# Nanobody substitutions against the ferric uptake regulation protein

The target is the ferric uptake regulation protein from Alphaproteobacteria: MAEVRSPASPLLVLCRKKKLRLTGQRRVVAYVISNAEDHPDVEEIYRRALKVDPYISIATVYRTVRLFEENGILYKRDFGSGRARYERTDEDQHYHLIDADSGQVLECEDKHIEDRLRQVAADMGYDLVTLRLSLCGRRKN

The starting nanobody, numbered sequentially rather than by an antibody scheme: QLQLVESGGGLVQAGGSMRLSCAASRNIPLAEMGWHRQAPGKQRELVAKIFRSVTVYADSVKGRFTISRDNTKNTVYLQMNSLKVEDTAVYYCAAIGEEDLPDYWGQGTQVTVSS

Backbone model:
Amino acid sequence: MAEVRSPASPLLVLCRKKKLRLTGQRRVVAYVISNAEDHPDVEEIYRRALKVDPYISIATVYRTVRLFEENGILYKRDFGSGRARYERTDEDQHYHLIDADSGQVLECEDKHIEDRLRQVAADMGYDLVTLRLSLCGRRKN
Amino acid sequence: QLQLVESGGGLVQAGGSMRLSCAASRNIPLAEMGWHRQAPGKQRELVAKIFRSVTVYADSVKGRFTISRDNTKNTVYLQMNSLKVEDTAVYYCAAIGEEDLPDYWGQGTQVTVSS
């Protein structure tokens, strides 16, 4: 059986699984968010969306971001500047194990580690904004 | 309720310059603001819009018009240079905000460009 082309981004796959209807200009905004390699604020999302469809209004951008927040697809980061940034929920779930001897980087997957650390922050009275985790280890003999 | 008041319109010769102002009755820093125009017998068209540092211009005015915004005065400006007879229209200020805010329009100001 022939191998089919790579699927859409994880964000768009998640939208389909949650049965979110992405039509018209809302789909353009979703595409911009799914391709982001950074944590854009609303202004930057709008700027990128205008390159695809110059008739998009800021209201469409707000509506799409709010839809994604409400469905757990995005979460808000606030660094106190009054300009919230948005991060995809699957963006920081991959962790790295660095082999101390070779320097090889291996991907780790633990779907519950972020939830545990988020709860630790919540118990201390904080909303977890970001998580960066790297492990360094040696092979067992 | 938000009110938008345009000023600065009038009569100007072709090749001249004019500056339009639109004062908002309250601070709306999250709103997209802009200018539309309607010439006699034509439909209203976008001229320019601004959201924070992002600006968009109609092709017919690029290089001649500049939109800017002063949030300390709740005012948006349209600097119009190298005016043409084709720029003759009623110019309307608009504000478009977050999902829960309705669109707001000013009453319009006449700009007439004579040859």
């Amino acid at each position: 059986m022939a191998e089919v082309r790579s699927p859409a981004s994880p964000l768009l796959v998640l939208c389909r699984k949650k049965k979110l209807r992405l039509t018209g200009q809302r789909r353009v905004v979703a595409y911009v968010i799914s391709n982001a390699e950074d944590h854009p604020d609303v202004e930057e999302i709008y700027r990128r969306a205008l390159k695809v469809d110059p008739y998009i209004s800021i209201a469409t951008v707000y509506r799409t971001v709010r839809l994604f927040e409400e469905n757990g697809i995005l979460y808000k980061r606030d660094f106190g500047s009054g300009r919230a940034r948005y991060e995809r929920t699957d963006e920081d779930q991959h962790y790295h194990l660095i082999d101390a001897d070779s320097g090889q980087v291996l991907e780790c997957e633990d779907k519950h580690i972020e939830d545990r650390l988020r709860q630790v922050a919540a118990d201390m009275g904080y909303d977890l904004v970001t998580l960066r985790l790297s492990l360094c280890g040696r092979r067992k003999n | 309720q938000l009110q938008l008041v345009e000023s600065g319109g009038g009569l100007v010769q072709a090749g001249g310059s004019m500056r339009l102002s639109c004062a908002a009755s309250r601070n709306i820093p999250l709103a997209e603001m802009g200018w539309h125009r309607q010439a006699p017998g034509k439909q209203r068209e976008l001229v320019a819009k601004i959201f924070r540092s992002v600006t968009v211009y109609a092709d017919s005015v690029k290089g001649r018009f500049t939109i800017s915004r002063d949030n300390t005065k709740n005012t948006v400006y349209l600097q119009m240079n190298s005016l043409k007879v084709e720029d003759t229209a009623v110019y309307y200020c608009a504000a478009i905000g977050e999902e829960d805010l309705p669109d707001y329009w000013g009453q319009g100001t006449q700009v007439t460009v004579s040859s």

All structures and outcomes here are computed predictions, and none has been measured in an experiment.

## Candidate 1: Glu32 to Arg, Ser53 to Gln, Val54 to Asp

The starting nanobody is the first template. Its Glu32, in CDR1, hydrogen-bonds to target Tyr46 and the backbone of Ile58. In CDR2, Ser53 hydrogen-bonds to target Glu43 and Arg47, while Val54 rests against those residues and Tyr46.

The candidate is a poorer predicted binder, so the template stays. It has no reliable placement on the target, which leaves its contacts unknown. Arg cannot accept hydrogen bonds as Glu does, and Asp would put negative charge near target Glu43, but any of the substitutions could be responsible.

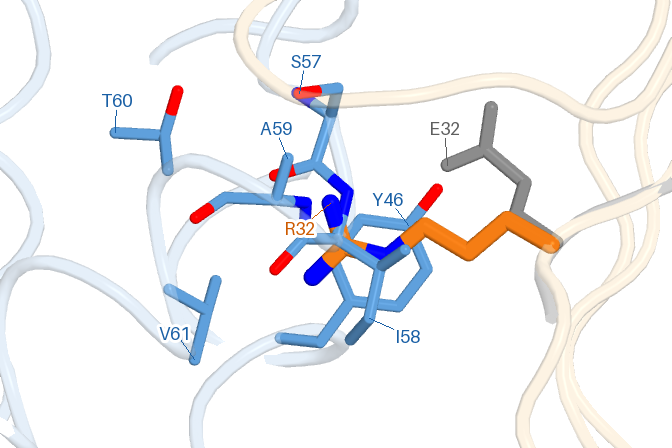
Binder Glu32 to Arg is overlaid on the template's pose, with the old side chain gray, the new one orange, and target residues including Tyr46, Ser57 and Ile58 blue. These views use one predicted model apiece and draw its polar contacts as dashes; some don't hold up in repeat predictions, and the text doesn't count them.

## Candidate 2: Val54 to Trp

Here only binder Val54 changes, where it lies against the target helix carrying Glu43, Tyr46 and Arg47.

This substitution is predicted to destabilize the complex and is dropped. No trustworthy binding geometry emerges. Since both side chains are hydrophobic, size is the likely problem: an indole ring may not fit where valine sits close to the helix.

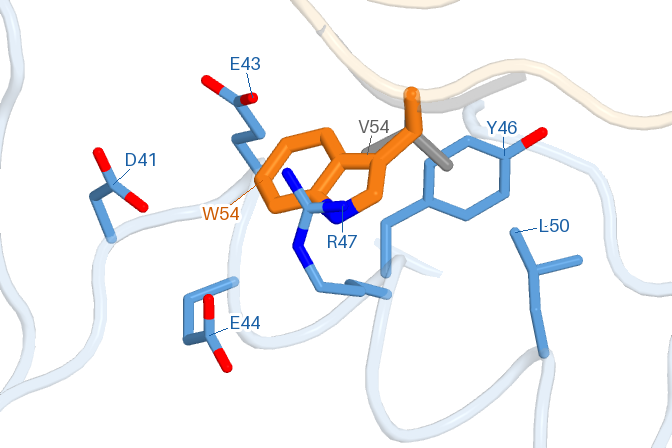
Binder Val54 to Trp is laid onto the template's pose beside target Glu43, Tyr46, Arg47 and Leu50.

## Candidate 3: Glu32 to Thr, Val56 to Ile, Asp100 to Glu

Binder Glu32 hydrogen-bonds to target Tyr46 and Ile58, Val56 in CDR2 touches target Leu50, and Asp100 in CDR3 forms a salt bridge with target Arg66.

The result is expected to be a weaker binder, and the template is unchanged. Its position on the target is uncertain. The substitutions at 56 and 100 preserve their chemistry, so the shorter, uncharged Thr32 is a natural suspect, though this candidate does not isolate it.

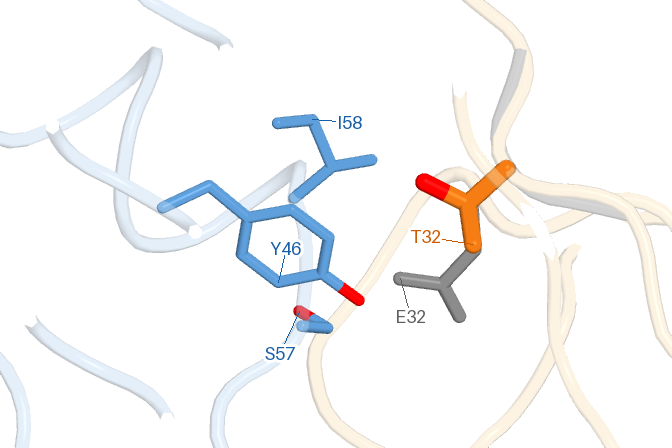
Binder Glu32 to Thr is superimposed on the template's pose near target Tyr46, Ser57 and Ile58.

## Candidate 4: Arg52 to Tyr

Arg52, in the binder's CDR2, leans on target Glu43 and also sits near the like charge of target Arg83.

Tyrosine here makes a poorer predicted binder and is not kept. The nanobody can no longer be placed with confidence. Perhaps a flexible, positive side chain beside target Glu43 is worth more than relief from repulsion by Arg83.

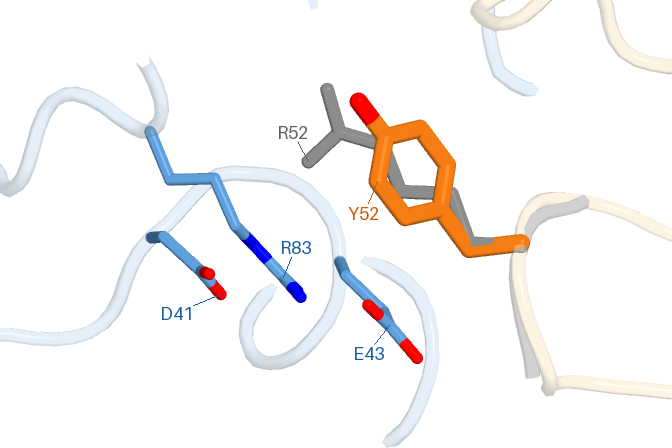
Binder Arg52 to Tyr is overlaid on the template's pose with target Asp41, Glu43 and Arg83.

## Candidate 5: Leu30 to Val, Val56 to Tyr, Glu99 to Lys

Binder Leu30, in CDR1, only grazes target Tyr62. Val56 contacts target Leu50, and Glu99, in CDR3, makes a salt bridge with target Arg66.

This candidate is expected to be a much stronger binder and becomes the template, with all three substitutions carried forward.

Tyr56 now lies against target Pro54, while Val30 and Lys99 have no lasting target contact. Elsewhere, binder Glu32 gains contact with target Ser57, and framework Leu46 touches target Pro54 and makes a backbone hydrogen bond to target Tyr55. Aromatic rings pair well with proline, so Tyr56 may help seat the nanobody on this loop, although the credit belongs to the set. The Glu99 salt bridge appears dispensable in this combination.

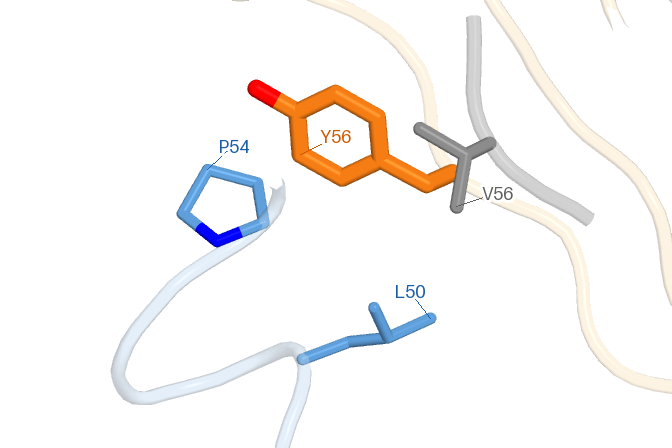
Binder Val56 to Tyr is shown with target Leu50 and Pro54.

## Candidate 6: Glu32 to Ser, Thr55 to Ile, Tyr56 to His

In the new template, Glu32 hydrogen-bonds to target Tyr46 and the Ile58 backbone and touches Ser57. Binder Thr55, in CDR2, has no persistent partner, and Tyr56 rests on target Pro54.

Together these substitutions are predicted to destabilize the complex greatly, and none is retained. The pose is too uncertain to read contacts from. Serine probably cannot span the distance glutamate covers, and histidine offers the proline a smaller, more polar ring.

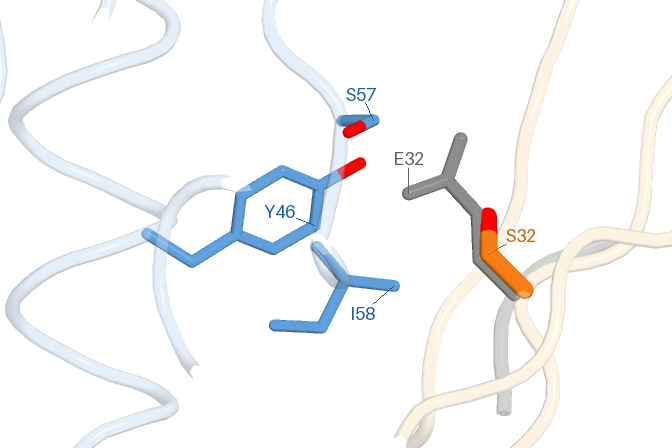
Binder Glu32 to Ser appears beside target Tyr46, Ser57 and Ile58.

## Candidate 7: Pro29 to Ile, Thr55 to Ile, Tyr56 to Ala

Neither Pro29, in CDR1, nor Thr55 engages the target consistently, whereas binder Tyr56 covers target Pro54.

The candidate is a poorer predicted binder, so the template holds. Neither isoleucine finds a steady contact, and Ala56 just brushes target Leu50. Binder Glu98 gains packing and a hydrogen bond with target Tyr62, apparently without making up the difference. Losing the ring at 56 is the simplest explanation, though the isoleucines could also alter their loops.

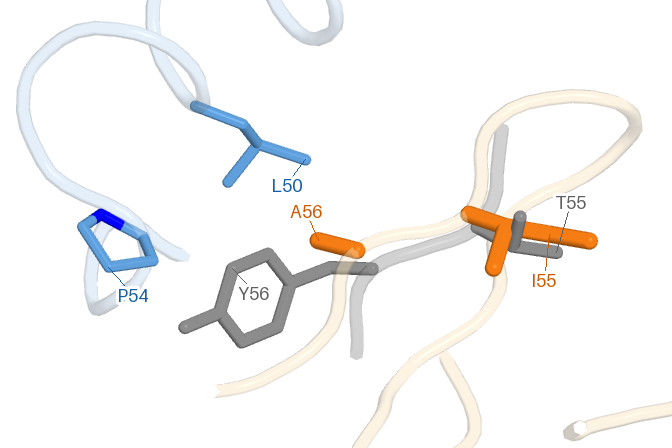
Binder Tyr56 to Ala and Thr55 to Ile are drawn with target Leu50 and Pro54.

## Candidate 8: Phe51 to Leu, Arg52 to Thr, Ile96 to Leu

Binder Phe51, in CDR2, nestles against target Glu43, Tyr46 and Ile58. Arg52 touches target Glu43 and Arg83, and Ile96, in CDR3, meets target Ser57 and Ile58.

A much weaker binder is expected from this set, which is discarded. No dependable pose is found. Leucine keeps positions 51 and 96 hydrophobic but changes their shape, which may spoil the fit around target Ile58. That effect cannot be separated from the loss of Arg52.

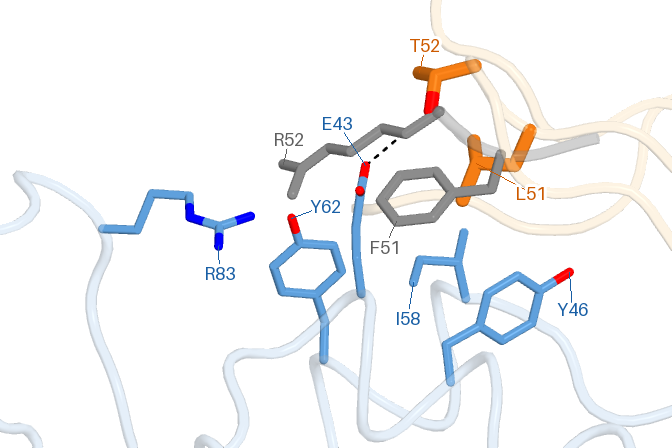
Binder Phe51 to Leu and Arg52 to Thr are shown among target Glu43, Tyr46, Ile58, Tyr62 and Arg83.

## Candidate 9: Val54 to Thr, Gly97 to Asn, Asp100 to Asn

Binder Val54 sits on target Glu43, Tyr46 and Arg47. In CDR3, Gly97 has no stable contact, and Asp100 only skims target Arg66 in this template.

This is a far poorer predicted binder and is set aside. The nanobody shifts, bringing Thr54 against target Tyr46, Ile58 and Tyr62, with a hydrogen bond to Tyr62. Binder Glu32 loses its bond to target Tyr46 and gains one to the Ala59 backbone, while binder Leu46 lets go of target Pro54 and Tyr55. The new contacts seem a poor trade for the old ones, but which substitution drives the shift is unresolved.

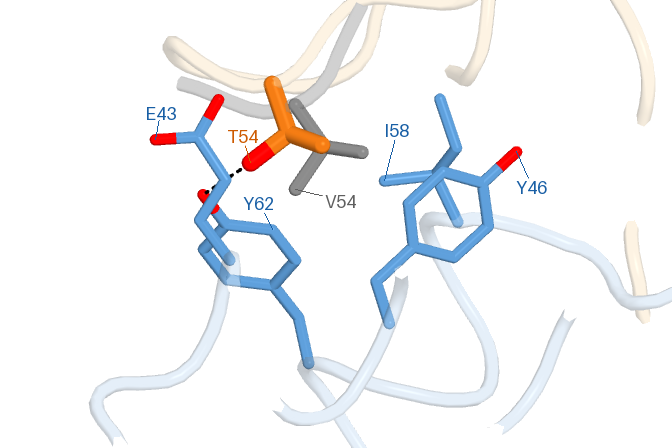
Binder Val54 to Thr is shown with target Glu43, Tyr46, Ile58 and Tyr62, with the template laid onto the new pose.

## Candidate 10: Glu32 to Trp, Lys49 to Tyr, Val54 to Trp

Lys49, in the binder's CDR2, lies along target Leu50 and hydrogen-bonds to the backbone of target Pro54 and Ile56. Binder Glu32 bonds to target Tyr46 and Ile58, and Val54 contacts the helix around target Tyr46.

The combination is predicted to destabilize the complex severely, leaving the template in place. There is no credible pose to inspect. Bulky aromatics probably crowd the interface while disrupting its hydrogen bonds, and Trp54 alone is already unfavorable in candidate 2.

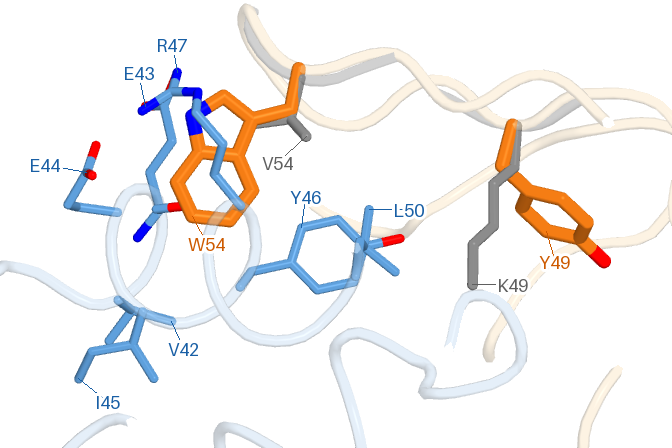
Binder Val54 to Trp and Lys49 to Tyr are overlaid on the template's pose near target Glu43, Tyr46, Arg47 and Leu50.

## Candidate 11: Val30 to Asp

Binder Val30, in CDR1, makes no sustained contact with the target.

Predicted binding is essentially unchanged, and the template keeps valine. Asp30 finds no regular partner either. The position probably tolerates a swap from hydrophobic to charged because it lies outside the contact surface.

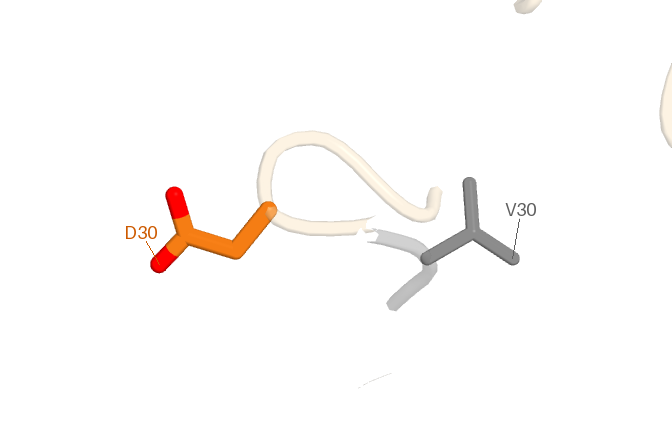
Binder Val30 to Asp is shown with the template laid onto the new pose and no target residue close enough to draw.

## Candidate 12: Lys49 to Ser, Arg52 to Tyr, Tyr56 to Trp

These positions are all in CDR2. Lys49 bonds to the target backbone at Pro54 and Ile56, Arg52 touches target Glu43 and Arg83, and Tyr56 lies on target Pro54.

The candidate is expected to be a far weaker binder and is not adopted. Its binding mode is unclear. Serine is probably too short to replace lysine's hydrogen bonds, and Tyr52 is unfavorable alone in candidate 4, so little can be concluded about Trp56.

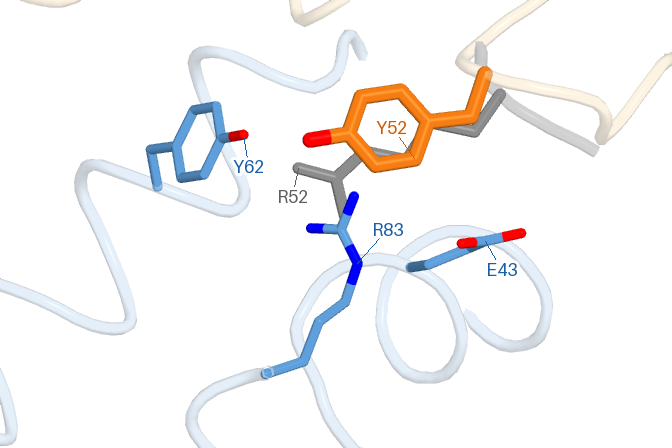
Binder Arg52 to Tyr is superimposed on the template's pose with target Glu43, Tyr62 and Arg83.

## Candidate 13: Lys49 to Arg

Binder Lys49 runs past target Leu50 to donate hydrogen bonds to the Pro54 and Ile56 backbone, and it is the only residue changed.

Arginine makes a much poorer predicted binder, so lysine stays. The prediction does not settle on a convincing pose. Because the charge is preserved, geometry is the likely issue: lysine's compact amino group may fit among the loop's carbonyls where a broad, flat guanidinium cannot.

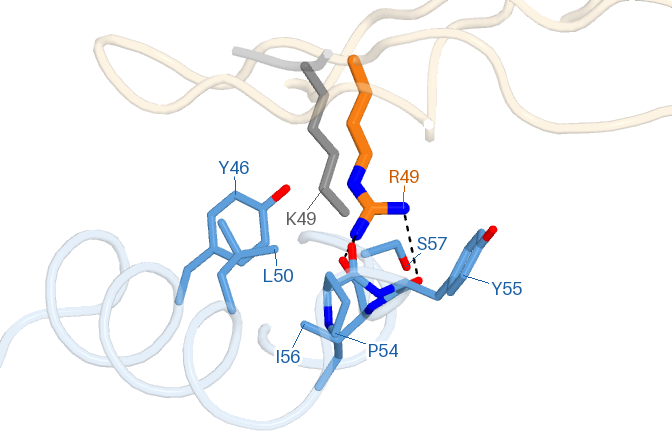
Binder Lys49 to Arg is drawn with target residues including Leu50, Pro54, Tyr55 and Ile56.

## Candidate 14: Glu32 to Thr

Binder Glu32 touches target Ser57 and links the target's Tyr46 and Ile58 backbone through hydrogen bonds.

On its own, this substitution is predicted to destabilize the complex greatly, and it is rejected. Thr32 scarcely reaches target Tyr46 and Ile58. Around target Glu43, binder Phe51 loses its packing and Ser53 its backbone hydrogen bond, although Arg52 gains a salt bridge. Glutamate's reach and carboxylate therefore seem to anchor CDR1 and help keep CDR2 seated.

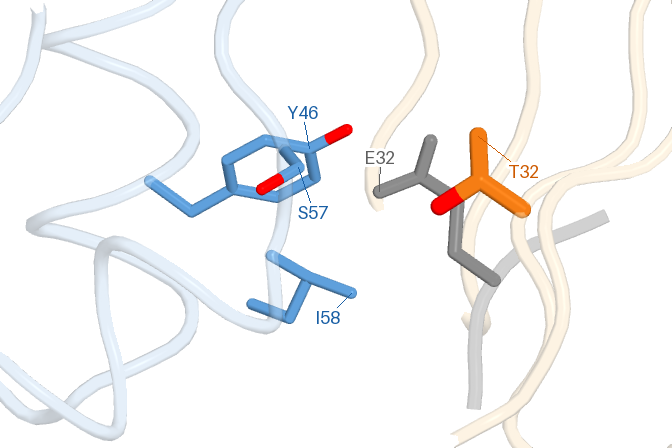
Binder Glu32 to Thr appears with target Tyr46, Ser57 and Ile58.

## Candidate 15: Pro102 to Lys

Pro102 lies in the binder's CDR3 and has no consistent contact with the target.

This substitution is predicted to stabilize the complex, and it joins the template. Lys102 has no steady contact either, but neighboring Leu101 now rests on target Ala59 and Tyr62 and makes a backbone hydrogen bond to Arg63. Binder Arg52 also stops pressing against target Arg83. The benefit looks indirect: removing proline's backbone constraint may let CDR3 settle against the helix.

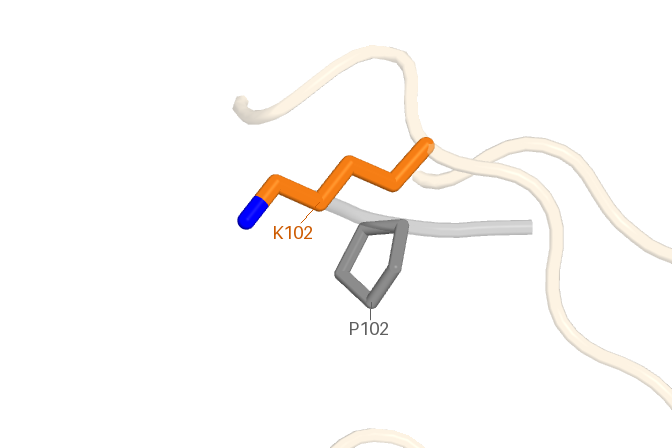
Binder Pro102 to Lys is shown with no target residue near enough to draw.

## The resulting nanobody

Candidate 15 is the best design overall and is expected to be a much stronger binder than the start, with a confidently predicted interface. It carries Leu30 to Val, Val56 to Tyr, Glu99 to Lys and Pro102 to Lys.

Its sequence is: QLQLVESGGGLVQAGGSMRLSCAASRNIPVAEMGWHRQAPGKQRELVAKIFRSVTYYADSVKGRFTISRDNTKNTVYLQMNSLKVEDTAVYYCAAIGEKDLKDYWGQGTQVTVSS

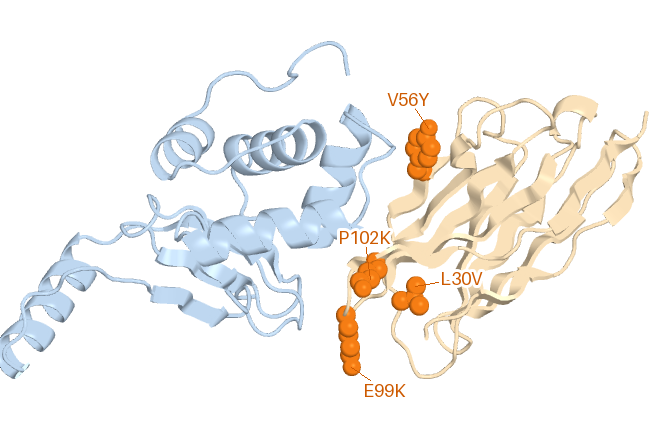
The whole final complex shows the target in pale blue and the binder in pale orange, with side chains that differ from the start as orange spheres.

## What the predictions favor against this target

The clearest preferences are for polar side chains that reach the target's backbone: Glu at binder position 32, bonding to target Ile58 as well as Tyr46, and Lys at 49, bonding to target Pro54 and Ile56. Thr32 or Arg49 alone greatly weakens predicted binding.

Along the target helix bearing Glu43, Tyr46 and Arg47, the predictions favor the binder's original aromatic Phe51, positive Arg52, small polar Ser53 and compact Val54. Single substitutions support this at 52 and 54, while the evidence for 51 and 53, and for Ile96 beside target Ile58, comes only from combinations.

The gains accompany Tyr56 against target Pro54, introduced with other substitutions, and Lys in place of Pro102, which appears to let hydrophobic Leu101 engage the target. Binder position 30 accepts either Val or Asp. The predictions argue against shortening Glu32, replacing Lys49 even with another positive residue, and putting bulky aromatics at 52 or 54.